# An antibody Fv against ribosomal protein bL9

The target is large ribosomal subunit protein bL9 from Nitrosococcus oceani.

Target sequence: MEVILLEQVVNLGKLGDKVAVKSGYARNYLIPQGRAVSATKENEAHFESRKAELEKAAGDKVAVAERCKQALADLGSVTIPAKAGTEGKLFGSVGAADIAEALTKAGVEIGKKEVRLPEGALRQVGEYELVIHLHPTVEAPIKVVVTGEEE

Starting Fv, numbered sequentially along each chain: VH: QVQLVQSGAEVKKPGASVKVSCKASGYNFNVLLIHWVRQAPGQGLEWMGRIILFNGKTKYAPRLQDRVTMTRDTSTSTVYMELSSLRSEDTAVYYCARGLIGVSLGHYSLDYWGQGTTVTVSS VL: DVVMTQSPLSLPVTLGQPASISCKSSQSLLDDDGDSLLNWFQQRPGQSPRRLIYKASKRDSGVPDRFSGSGSGTDFTLKISRVEAEDVGVYYCMQSLQEPYTFGQGTRLEIK

Computed backbone of the complex, before any changes:
């Protein structure tokens, strides 16, 4: 089944690409999510009439992501105090949602889905170099400092 | 030390213009935007528009777009809202409020507010 | 424009008792991530509005835990578990899904 992408889709293509995909993937995911339309003559004509507007919207998203990246660089780090026992082990954990909230309160709006924790939640006091996924083409490093509060 | 400080009260005649300032401190300029909201005496809140600080791009409420202008001065971290052709129904308290440009647009809006600026339009 | 409708518009409450305010939108406030972009504000007499709740249910910093928000899509509720004297004021819901942002009419909370 051929579809026209309405946005960049990782490992599939970019805005405006006509790509062949399995019909189930198109009908159950791409099209219902608004990420693609079927490649009919009517939809192709509609896409071409709206192309400049769609390209501008995609560029605006990248521009916002680049500004968020710059704001994270300006921030440098964020500190998250947490309850810890002996040897710096946390009573709970610091997860993606906690990190996103800390960054947002520091003035850079980040959602939990943008925070990458490949080894899971943080369970120890210390400094962590993390990556924020702002856009498929924009990633930003950030230092997270988990500090201990004795019980 | 995150603050929005607005200019003082104004009294204007019908047909005049008013320009209200809002100075931001303690914010990262790259992702800051400022909303303007007004409240007529005894009435609810009306969103007027917003300005993105890093590029100056604006969006205005359709009812006001012919009369409202928002500008910014990046060197002083100050935003200005100008309302022209004033009428008695423009008598209100005018607020600036913070927003953030985020990867998920529209998530953070109006989380910090200025103290308000009373504008009185009387003949 | 998205129309926001609050009820009640006037809410007399006895100190220490719960209060509940309803807000309904004319269309869904769900974004692409499944968050409802509904905000609650408190305006005490003579003061600027203060945001209490964002994304329908998330409390801002410094907001007492007696305030809670719930709901999704089109129907939302702000609850105060135990009303205190400092809670007197007007409460507004606001949608931030699309511009122009729009507010409910306000609910005036008063102590009986």
């Amino acid at each position: 089944m051929e579809v026209i992408l309405l946005e960049q889709v990782v490992n599939l293509g970019k805005l405006g690409d006509k790509v062949a995909v399995k019909s189930g993937y198109a009908r159950n995911y791409l099209i219902p999510q608004g990420r693609a339309v079927s490649a009919t003559k009517e939809n192709e004509a509609h896409f071409e009439s709206r192309k400049a507007e769609l390209e501008k919207a995609a560029g605006d998203k990248v521009a916002v992501a680049e500004r968020c990246k710059q704001a994270l660089a300006d921030l440098g780090s964020v500190t998250i105090p947490a309850k810890a026992g002996t040897e710096g082990k946390l009573f709970g954990s610091v997860g993606a949602a906690d990190i996103a909230e800390a960054l947002t309160k520091a003035g850079v709006e980040i959602g939990k889905k943008e925070v990458r924790l490949p080894e899971g939640a943080l369970r120890q006091v210390g400094e962590y170099e993390l990556v924020i996924h702002l856009h498929p083409t924009v990633e930003a490093p950030i230092k997270v400092v988990v500090t201990g509060e004795e019980e | 030390q995150v603050q929005l400080v607005q200019s003082g009260a104004e009294v204007k005649k019908p047909g005049a213009s008013v320009k209200v300032s809002c100075k931001a401190s303690g914010y990262n300029f790259n992702v800051l935007l400022i909303h303007w909201v007004r409240q007529a005496p005894g009435q609810g809140l009306e969103w007027m528009g917003r300005i993105i600080l890093f590029n100056g791009k604006t969006k205005y409420a359709p009812r006001l777009q012919d009369r409202v202008t928002m500008t910014r001065d990046t060197s002083t971290s100050t935003v200005y809202m100008e309302l022209s052709s004033l009428r008695s129904e423009d008598t209100a308290v005018y607020y600036c409020a913070r927003g953030l440009i985020g990867v998920s647009l529209g998530h953070y809006s109006l989380d910090y507010w200025g103290q308000g600026t009373t504008v009185t339009v009387s003949s | 424009d998205v129309v926001m409708t609050q009820s009640p518009l006037s809410l007399p409450v006895t100190l220490g008792q719960p209060a509940s305010i309803s807000c309904k939108s004319s269309q869904s406030l769900l974004d692409d991530d499944g968050d409802s972009l509904l905000n609650w504000f408190q305006q005490r007499p003579g003061q600027s509005p203060r945001r209490l709740i964002y994304k329908a249910s998330k409390r801002d910093s410094g907001v007492p835990d007696r305030f809670s928000g719930s709901g999704s899509g089109t129907d939302f509720t702000l609850k105060i578990s135990r009303v205190e004297a400092e809670d007197v004021g007007v409460y507004y819901c606001m949608q931030s899904l699309q511009e122009p942002y729009t507010f409910g009419q306000g609910t005036r909370l008063e102590i009986k």

Every structure here is computed, and every change in binding is a prediction rather than a measurement.

## The loops of both chains

What happens with serine in place of heavy Leu100, in CDR-H3, and glutamate in place of light Asp33, in CDR-L1?

The calculation disfavors this candidate, so the starting design remains the baseline. Serine gives up most of leucine's nonpolar surface, while glutamate carries aspartate's charge on a longer arm. Neither design can be placed reliably on the target, so contacts cannot explain the result.

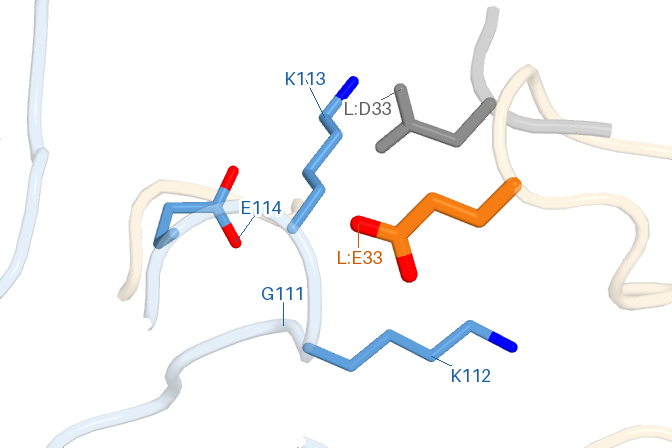
Glutamate in place of light Asp33 is shown with target Lys112 and Lys113, with the old side chain gray, the new one orange and the target's residues blue. Dashes in these pictures mark polar contacts in a single prediction; the description keeps to bonds found in a majority of the models.

How does the design fare with threonine in place of heavy Asn28, in CDR-H1, and lysine in place of heavy Leu100?

This pair is also disfavored. Threonine exchanges an amide for a branched side chain bearing a hydroxyl, and lysine puts a positive charge at a hydrophobic position. The binding geometry is still uncertain, and either substitution could contribute.

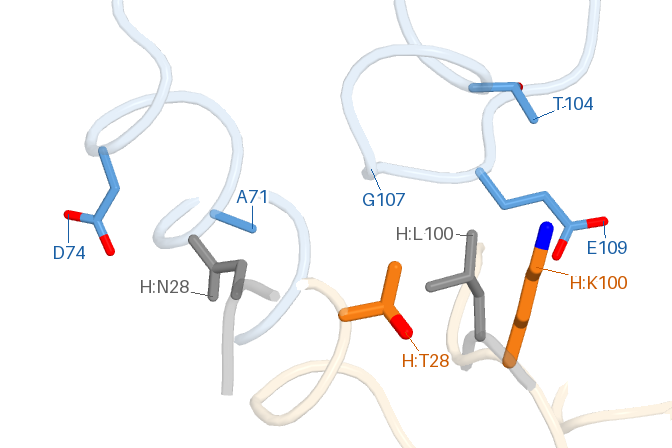
Lysine in place of heavy Leu100 and threonine in place of heavy Asn28 appear with target Ala71, Asp74, Gly107 and Glu109.

What if threonine in place of heavy Asn28 comes with aspartate in place of heavy Asn30 and leucine in place of heavy Val103?

The candidate is probably disfavored, and the baseline stays. CDR-H1 gains a negative charge and CDR-H3 a larger hydrophobic side chain, but there is no dependable model of what either touches.

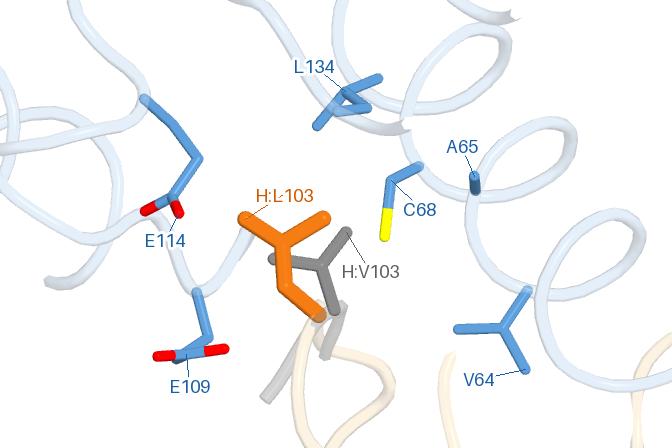
Leucine in place of heavy Val103 is drawn with target Ala65, Glu114 and Leu134.

What do aspartate in place of heavy Asn30 and leucine in place of heavy Val103 do by themselves?

The calculation is essentially indifferent, and neither is kept. This candidate differs from the previous one only at heavy position 28, which tentatively suggests that threonine carries a cost there. With the complex unsettled, the result says little about how the other two substitutions would fit a defined interface.

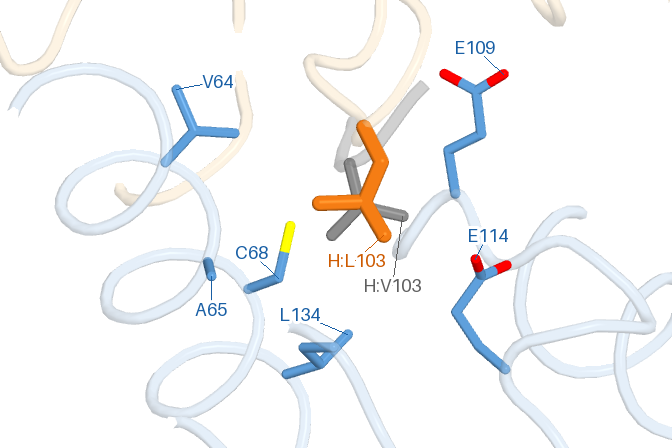
Leucine in place of heavy Val103 is shown with target Val64, Ala65, Cys68 and Leu134.

What is the effect of aspartate in place of heavy Asn28 together with histidine in place of heavy Phe54, in CDR-H2?

The combination is disfavored by the calculation. Both substitutions roughly preserve shape while increasing polarity: an amide becomes an acid, and a nonpolar ring becomes a smaller, polar one. No trustworthy contacts are available to show which matters.

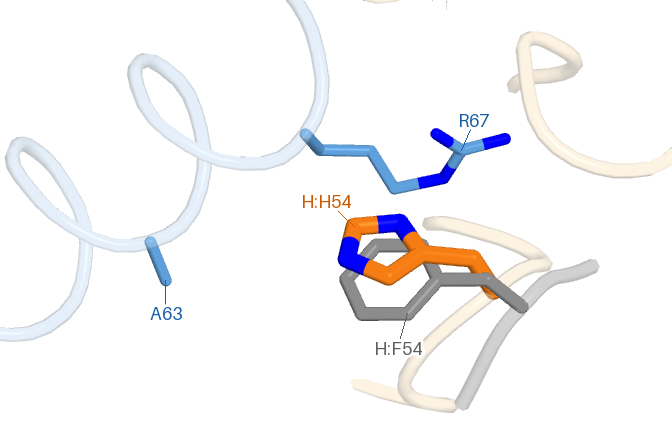
Histidine in place of heavy Phe54 appears with target Ala63 and Arg67.

How about leucine in place of heavy Phe54, glycine in place of heavy Tyr108 and glutamate in place of light Asp33?

The calculation disfavors the set, and none of it is retained. It removes aromatic rings from CDR-H2 and CDR-H3 and lengthens an acid in CDR-L1. The Fv's placement remains uncertain, and the result cannot be divided among the substitutions.

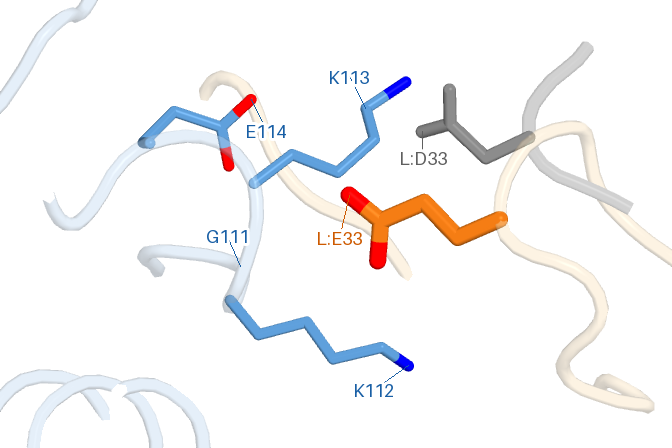
Glutamate in place of light Asp33 is drawn with target Gly111 through Glu114.

## The flanks of CDR-H3

What does lysine in place of heavy Leu100 do alone?

It is disfavored, leaving the starting design as the baseline. This time the cost belongs to one substitution. Together with the earlier serine candidate, it suggests that the position prefers a bulky, uncharged side chain, although no reliable contacts support that inference.

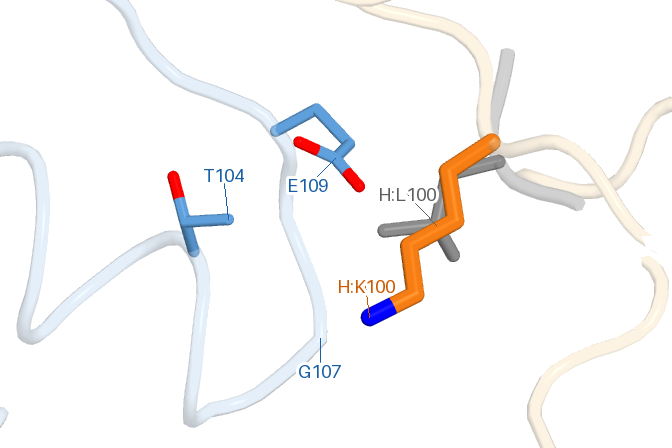
Lysine in place of heavy Leu100 is shown with target Thr104, Gly107 and Glu109.

What follows from arginine in place of heavy His107 and glycine in place of heavy Tyr108?

The calculation strongly favors this candidate, which becomes the baseline. For the first time the Fv takes a well-defined position on the target. Heavy Arg107 lies against target Glu109, while heavy Gly108 makes no persistent contact.

A long, positive side chain plausibly suits this acidic spot on a target loop, and glycine may remove obstructing bulk or let CDR-H3 bend differently. Neither can take sole credit. The same glycine has already appeared in a disfavored set, so it does not ensure a gain.

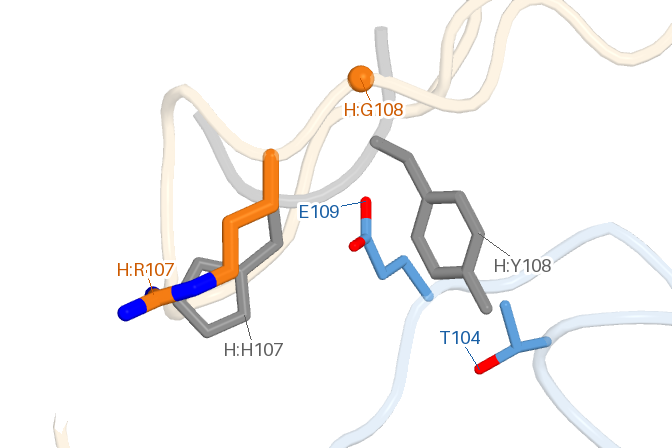
Arginine in place of heavy His107 and glycine in place of heavy Tyr108 appear with target Thr104 and Glu109.

## CDR-H3 and the contacts around it

On this baseline, what comes of threonine in place of heavy Asn28 and leucine in place of heavy Val103?

They are strongly disfavored. In the baseline, heavy Asn28 touches target Ala71 and hydrogen-bonds to target Asp74, while heavy Val103 rests against target Glu114 and Leu134. The candidate has no settled placement. Threonine may miss the hydrogen bond, or leucine may crowd a space that fits valine. Leucine's earlier appearance in a neutral pair is compatible with this, since that comparison has no defined interface to lose.

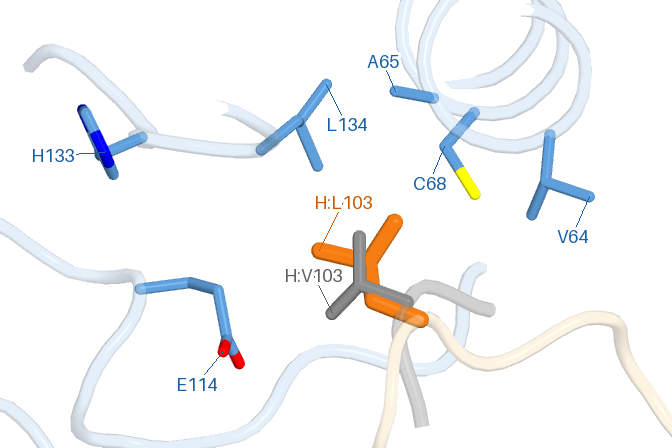
Leucine in place of heavy Val103 is drawn with target Ala65, Glu114, His133 and Leu134.

What about tyrosine in place of both heavy Phe54 and heavy Leu100?

The calculation disfavors this pair by a wide margin. Beforehand, heavy Phe54 leans on target Arg67, and heavy Leu100 meets target Gly107 and Glu109. Afterward, the arrangement is too uncertain to read. Either the added hydroxyl at heavy position 54 or the larger ring at heavy position 100 could disturb the fit, and this candidate cannot separate them.

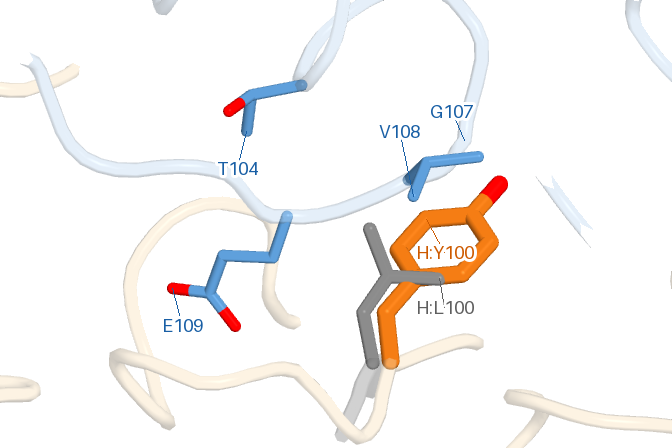
Tyrosine in place of heavy Leu100 is shown with target Thr104, Gly107, Val108 and Glu109.

How does the Fv respond to isoleucine in place of heavy Val31, leucine in place of light Tyr54 and phenylalanine in place of light Ser61?

The candidate is strongly disfavored and loses its defined placement. In the baseline, heavy Val31 of CDR-H1 sits against target Cys68 and Ala71. Light Tyr54, a framework residue, touches and hydrogen-bonds to target Glu101, whereas light Ser61 of CDR-L2 has no lasting partner on the target. Leucine's side chain cannot make tyrosine's hydrogen bond, which offers one explanation, though added bulk at the other positions may also count.

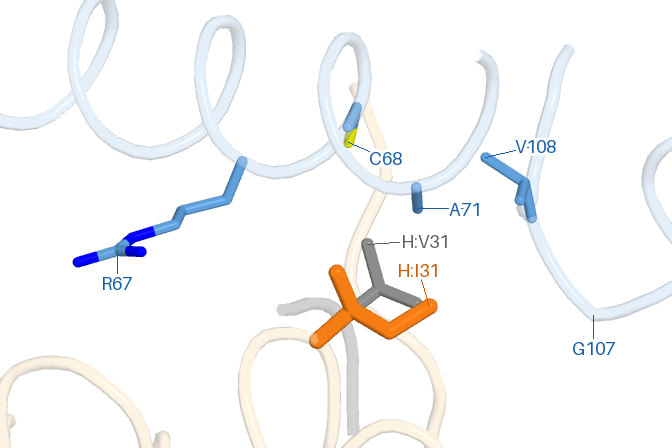
Isoleucine in place of heavy Val31 appears with target Arg67, Cys68 and Ala71.

What results from serine in place of heavy Asn28, glutamate in place of light Asp33 and phenylalanine in place of light Tyr54?

This set too is strongly disfavored, so the baseline holds. Each substitution alters a polar contact. Serine shortens the side chain that reaches target Asp74, and phenylalanine lacks a hydroxyl to offer target Glu101. Light Asp33 lies against target Lys112 and forms a salt bridge with target Lys113, a geometry that a longer acid may upset. The new complex is unreliable, so the cause stays open, but conservative substitutions can evidently be costly together.

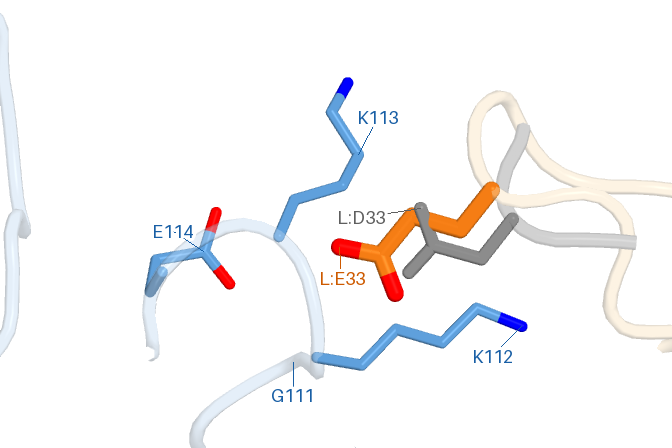
Glutamate in place of light Asp33 is shown with target Gly111, Lys112, Lys113 and Glu114.

## The heavy loops along the target helix

What does leucine in place of heavy Ile101, in CDR-H3, do?

The calculation favors it, and it joins the baseline. Both side chains contact Val64 on a target helix, so a change of partner does not explain the gain. The two are equally large and both nonpolar, but leucine branches farther from the backbone, which may allow an easier fit.

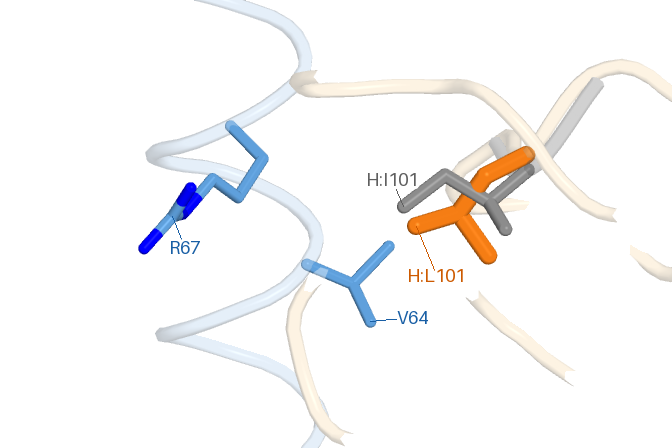
Leucine in place of heavy Ile101 is drawn with target Val64 and Arg67.

What happens with glutamate in place of heavy Phe54, isoleucine in place of heavy Leu101 and leucine in place of heavy Val103?

The candidate is heavily disfavored, and its position on the target becomes uncertain. In the baseline, heavy Phe54 covers target Ala63, Val64 and Arg67, heavy Leu101 touches target Val64, and heavy Val103 nestles among target Ala65, Glu114 and Leu134. Glutamate might seem a match for target Arg67, but it probably suits the nonpolar surface alongside poorly. Isoleucine undoes the preceding gain, and leucine may again crowd heavy position 103. Their separate shares are unknown.

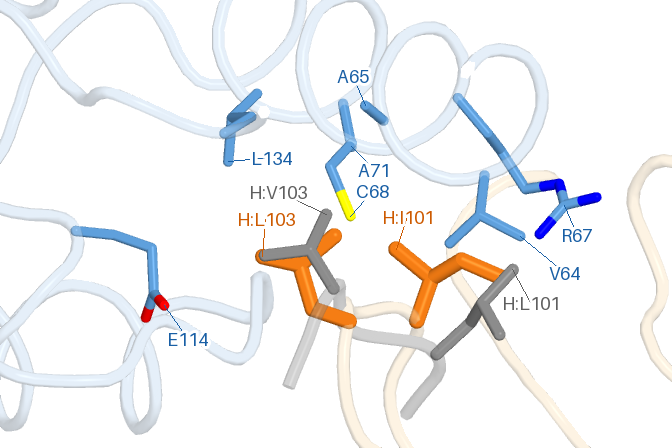
Leucine in place of heavy Val103 and isoleucine in place of heavy Leu101 appear with target Val64, Ala65, Glu114 and Leu134.

How does the design fare with tyrosine in place of heavy Val31, asparagine in place of heavy Lys57 and tyrosine in place of heavy Leu100?

This candidate is favored by the calculation, and all three substitutions enter the baseline. Where valine meets target Cys68 and Ala71, heavy Tyr31 stretches along target Arg67, Gln70, Ala71 and Asp74, hydrogen-bonding to the last. In CDR-H2, heavy Lys57 forms a salt bridge with target Asp60 but sits near the like charge of target Lys56. Asparagine engages the same aspartate through a hydrogen bond and presumably avoids the repulsion. Heavy Tyr100 keeps leucine's contact with target Gly107 but not with target Glu109.

The neighbors adjust too. Heavy Tyr27 now touches target Gly107 and hydrogen-bonds to its backbone, and heavy Leu101 reaches target Arg67. Heavy Asn28 lets go of target Ala71 and Asp74, and heavy Asn30 loses its hydrogen bond to target Arg67.

The gain belongs to the set. Since heavy Tyr100 is tolerated here, suspicion for the earlier double-tyrosine result shifts toward heavy Tyr54, although the surrounding residues differ.

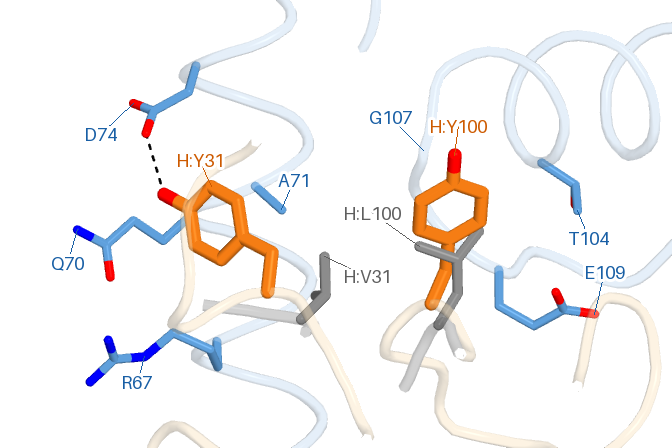
Tyrosines in place of heavy Val31 and heavy Leu100 are shown with target Arg67, Gln70, Ala71, Asp74 and Gly107.

What is the effect of lysine in place of heavy Tyr31?

The calculation strongly disfavors it, so tyrosine stays. Lysine could in principle pair with target Asp74, yet this substitution alone leaves the complex without a dependable arrangement. A flexible, charged chain is probably a poor replacement for a flat ring that lies along the helix while holding its hydroxyl toward the acid.

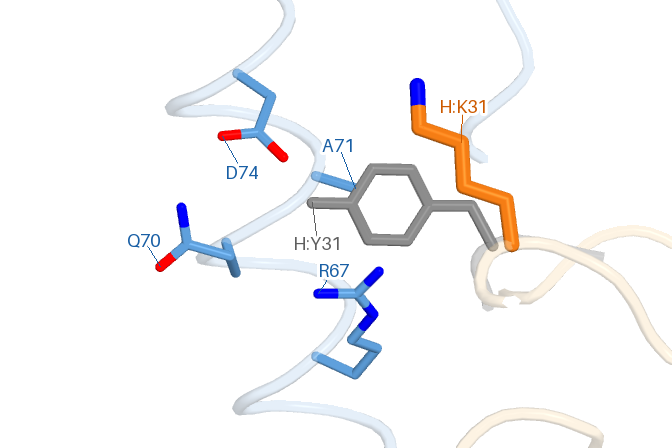
Lysine in place of heavy Tyr31 is drawn with target Arg67, Gln70, Ala71 and Asp74.

What comes of valine in place of heavy Leu101, arginine in place of heavy Gly102 and histidine in place of heavy Gly108?

The set is disfavored by a large margin and is not kept. In the baseline, heavy Leu101 rests on target Val64, Arg67 and Cys68, and its backbone hydrogen-bonds to that of target Glu109. Heavy Gly102 only grazes target Val64, Cys68 and Glu109, and the backbone of heavy Gly108 hydrogen-bonds to target Glu109.

The candidate cannot be placed with confidence. Valine may fall short of the helix, while large side chains at the glycine positions may clash or reshape the loop. A residue that contributes little surface can still matter by being small.

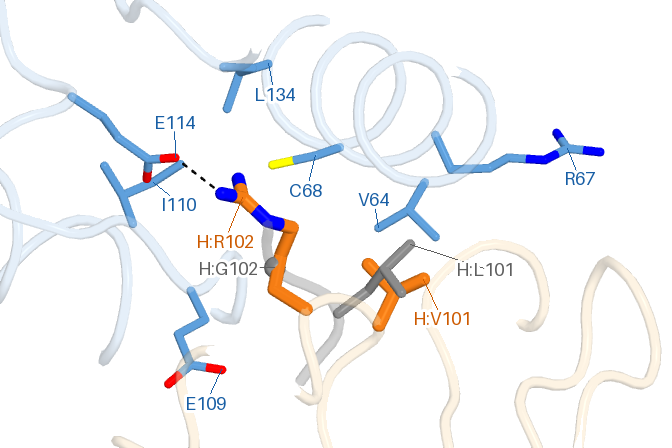
Arginine in place of heavy Gly102 and valine in place of heavy Leu101 appear with target Val64, Arg67, Cys68 and Glu109.

## The whole interface

The best design overall carries heavy Tyr31, Asn57, Tyr100, Leu101, Arg107 and Gly108, with the light chain unchanged. The calculation strongly favors it over the start and models its interface confidently.

Final sequences: VH: QVQLVQSGAEVKKPGASVKVSCKASGYNFNYLLIHWVRQAPGQGLEWMGRIILFNGNTKYAPRLQDRVTMTRDTSTSTVYMELSSLRSEDTAVYYCARGYLGVSLGRGSLDYWGQGTTVTVSS VL: DVVMTQSPLSLPVTLGQPASISCKSSQSLLDDDGDSLLNWFQQRPGQSPRRLIYKASKRDSGVPDRFSGSGSGTDFTLKISRVEAEDVGVYYCMQSLQEPYTFGQGTRLEIK

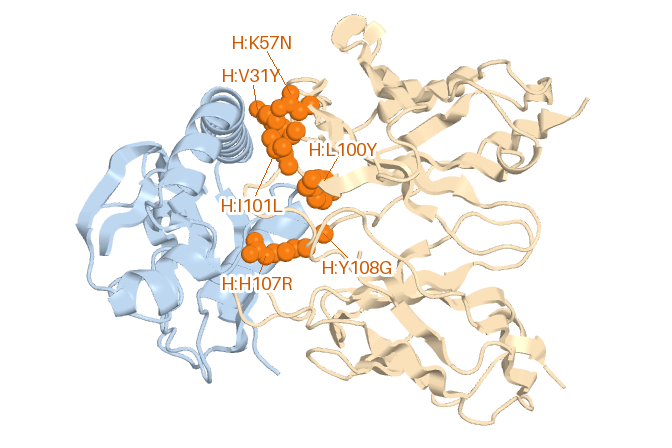
The whole final complex is shown with the target pale blue, the Fv pale orange and the side chains that differ from the start as orange spheres.

Along the target helix running through Asp60 and Asp74, the predictions favor aromatic and nonpolar side chains with polar groups at the ends. Heavy Tyr31 supplies a ring and a hydrogen bond to target Asp74, heavy Phe54 and Leu101 cover target Val64 and Arg67, and neutral heavy Asn57 meets target Asp60. Compact heavy Val103 fits beside target Ala65 and Leu134.

Around the target loop, they favor heavy Tyr27 and a bulky, uncharged residue at heavy position 100 against target Gly107, along with the pairing of heavy Arg107 and Gly108. In the final model, both of the latter hydrogen-bond through their backbones to target Glu109, and the arginine forms a salt bridge with target Glu114. The light chain adds complementary polarity, with light Asp32 and Asp33 at the patch formed by target Lys112 and Lys113, and light Tyr54 and Lys55 at target Glu101.

The clearest predicted preferences come from single substitutions: leucine over isoleucine at heavy position 101, and no lysine at heavy position 31 or 100. Combined substitutions argue more tentatively against making heavy Phe54 polar, enlarging heavy Gly102, Val103 or Gly108, lengthening light Asp33, or removing the hydroxyl of light Tyr54.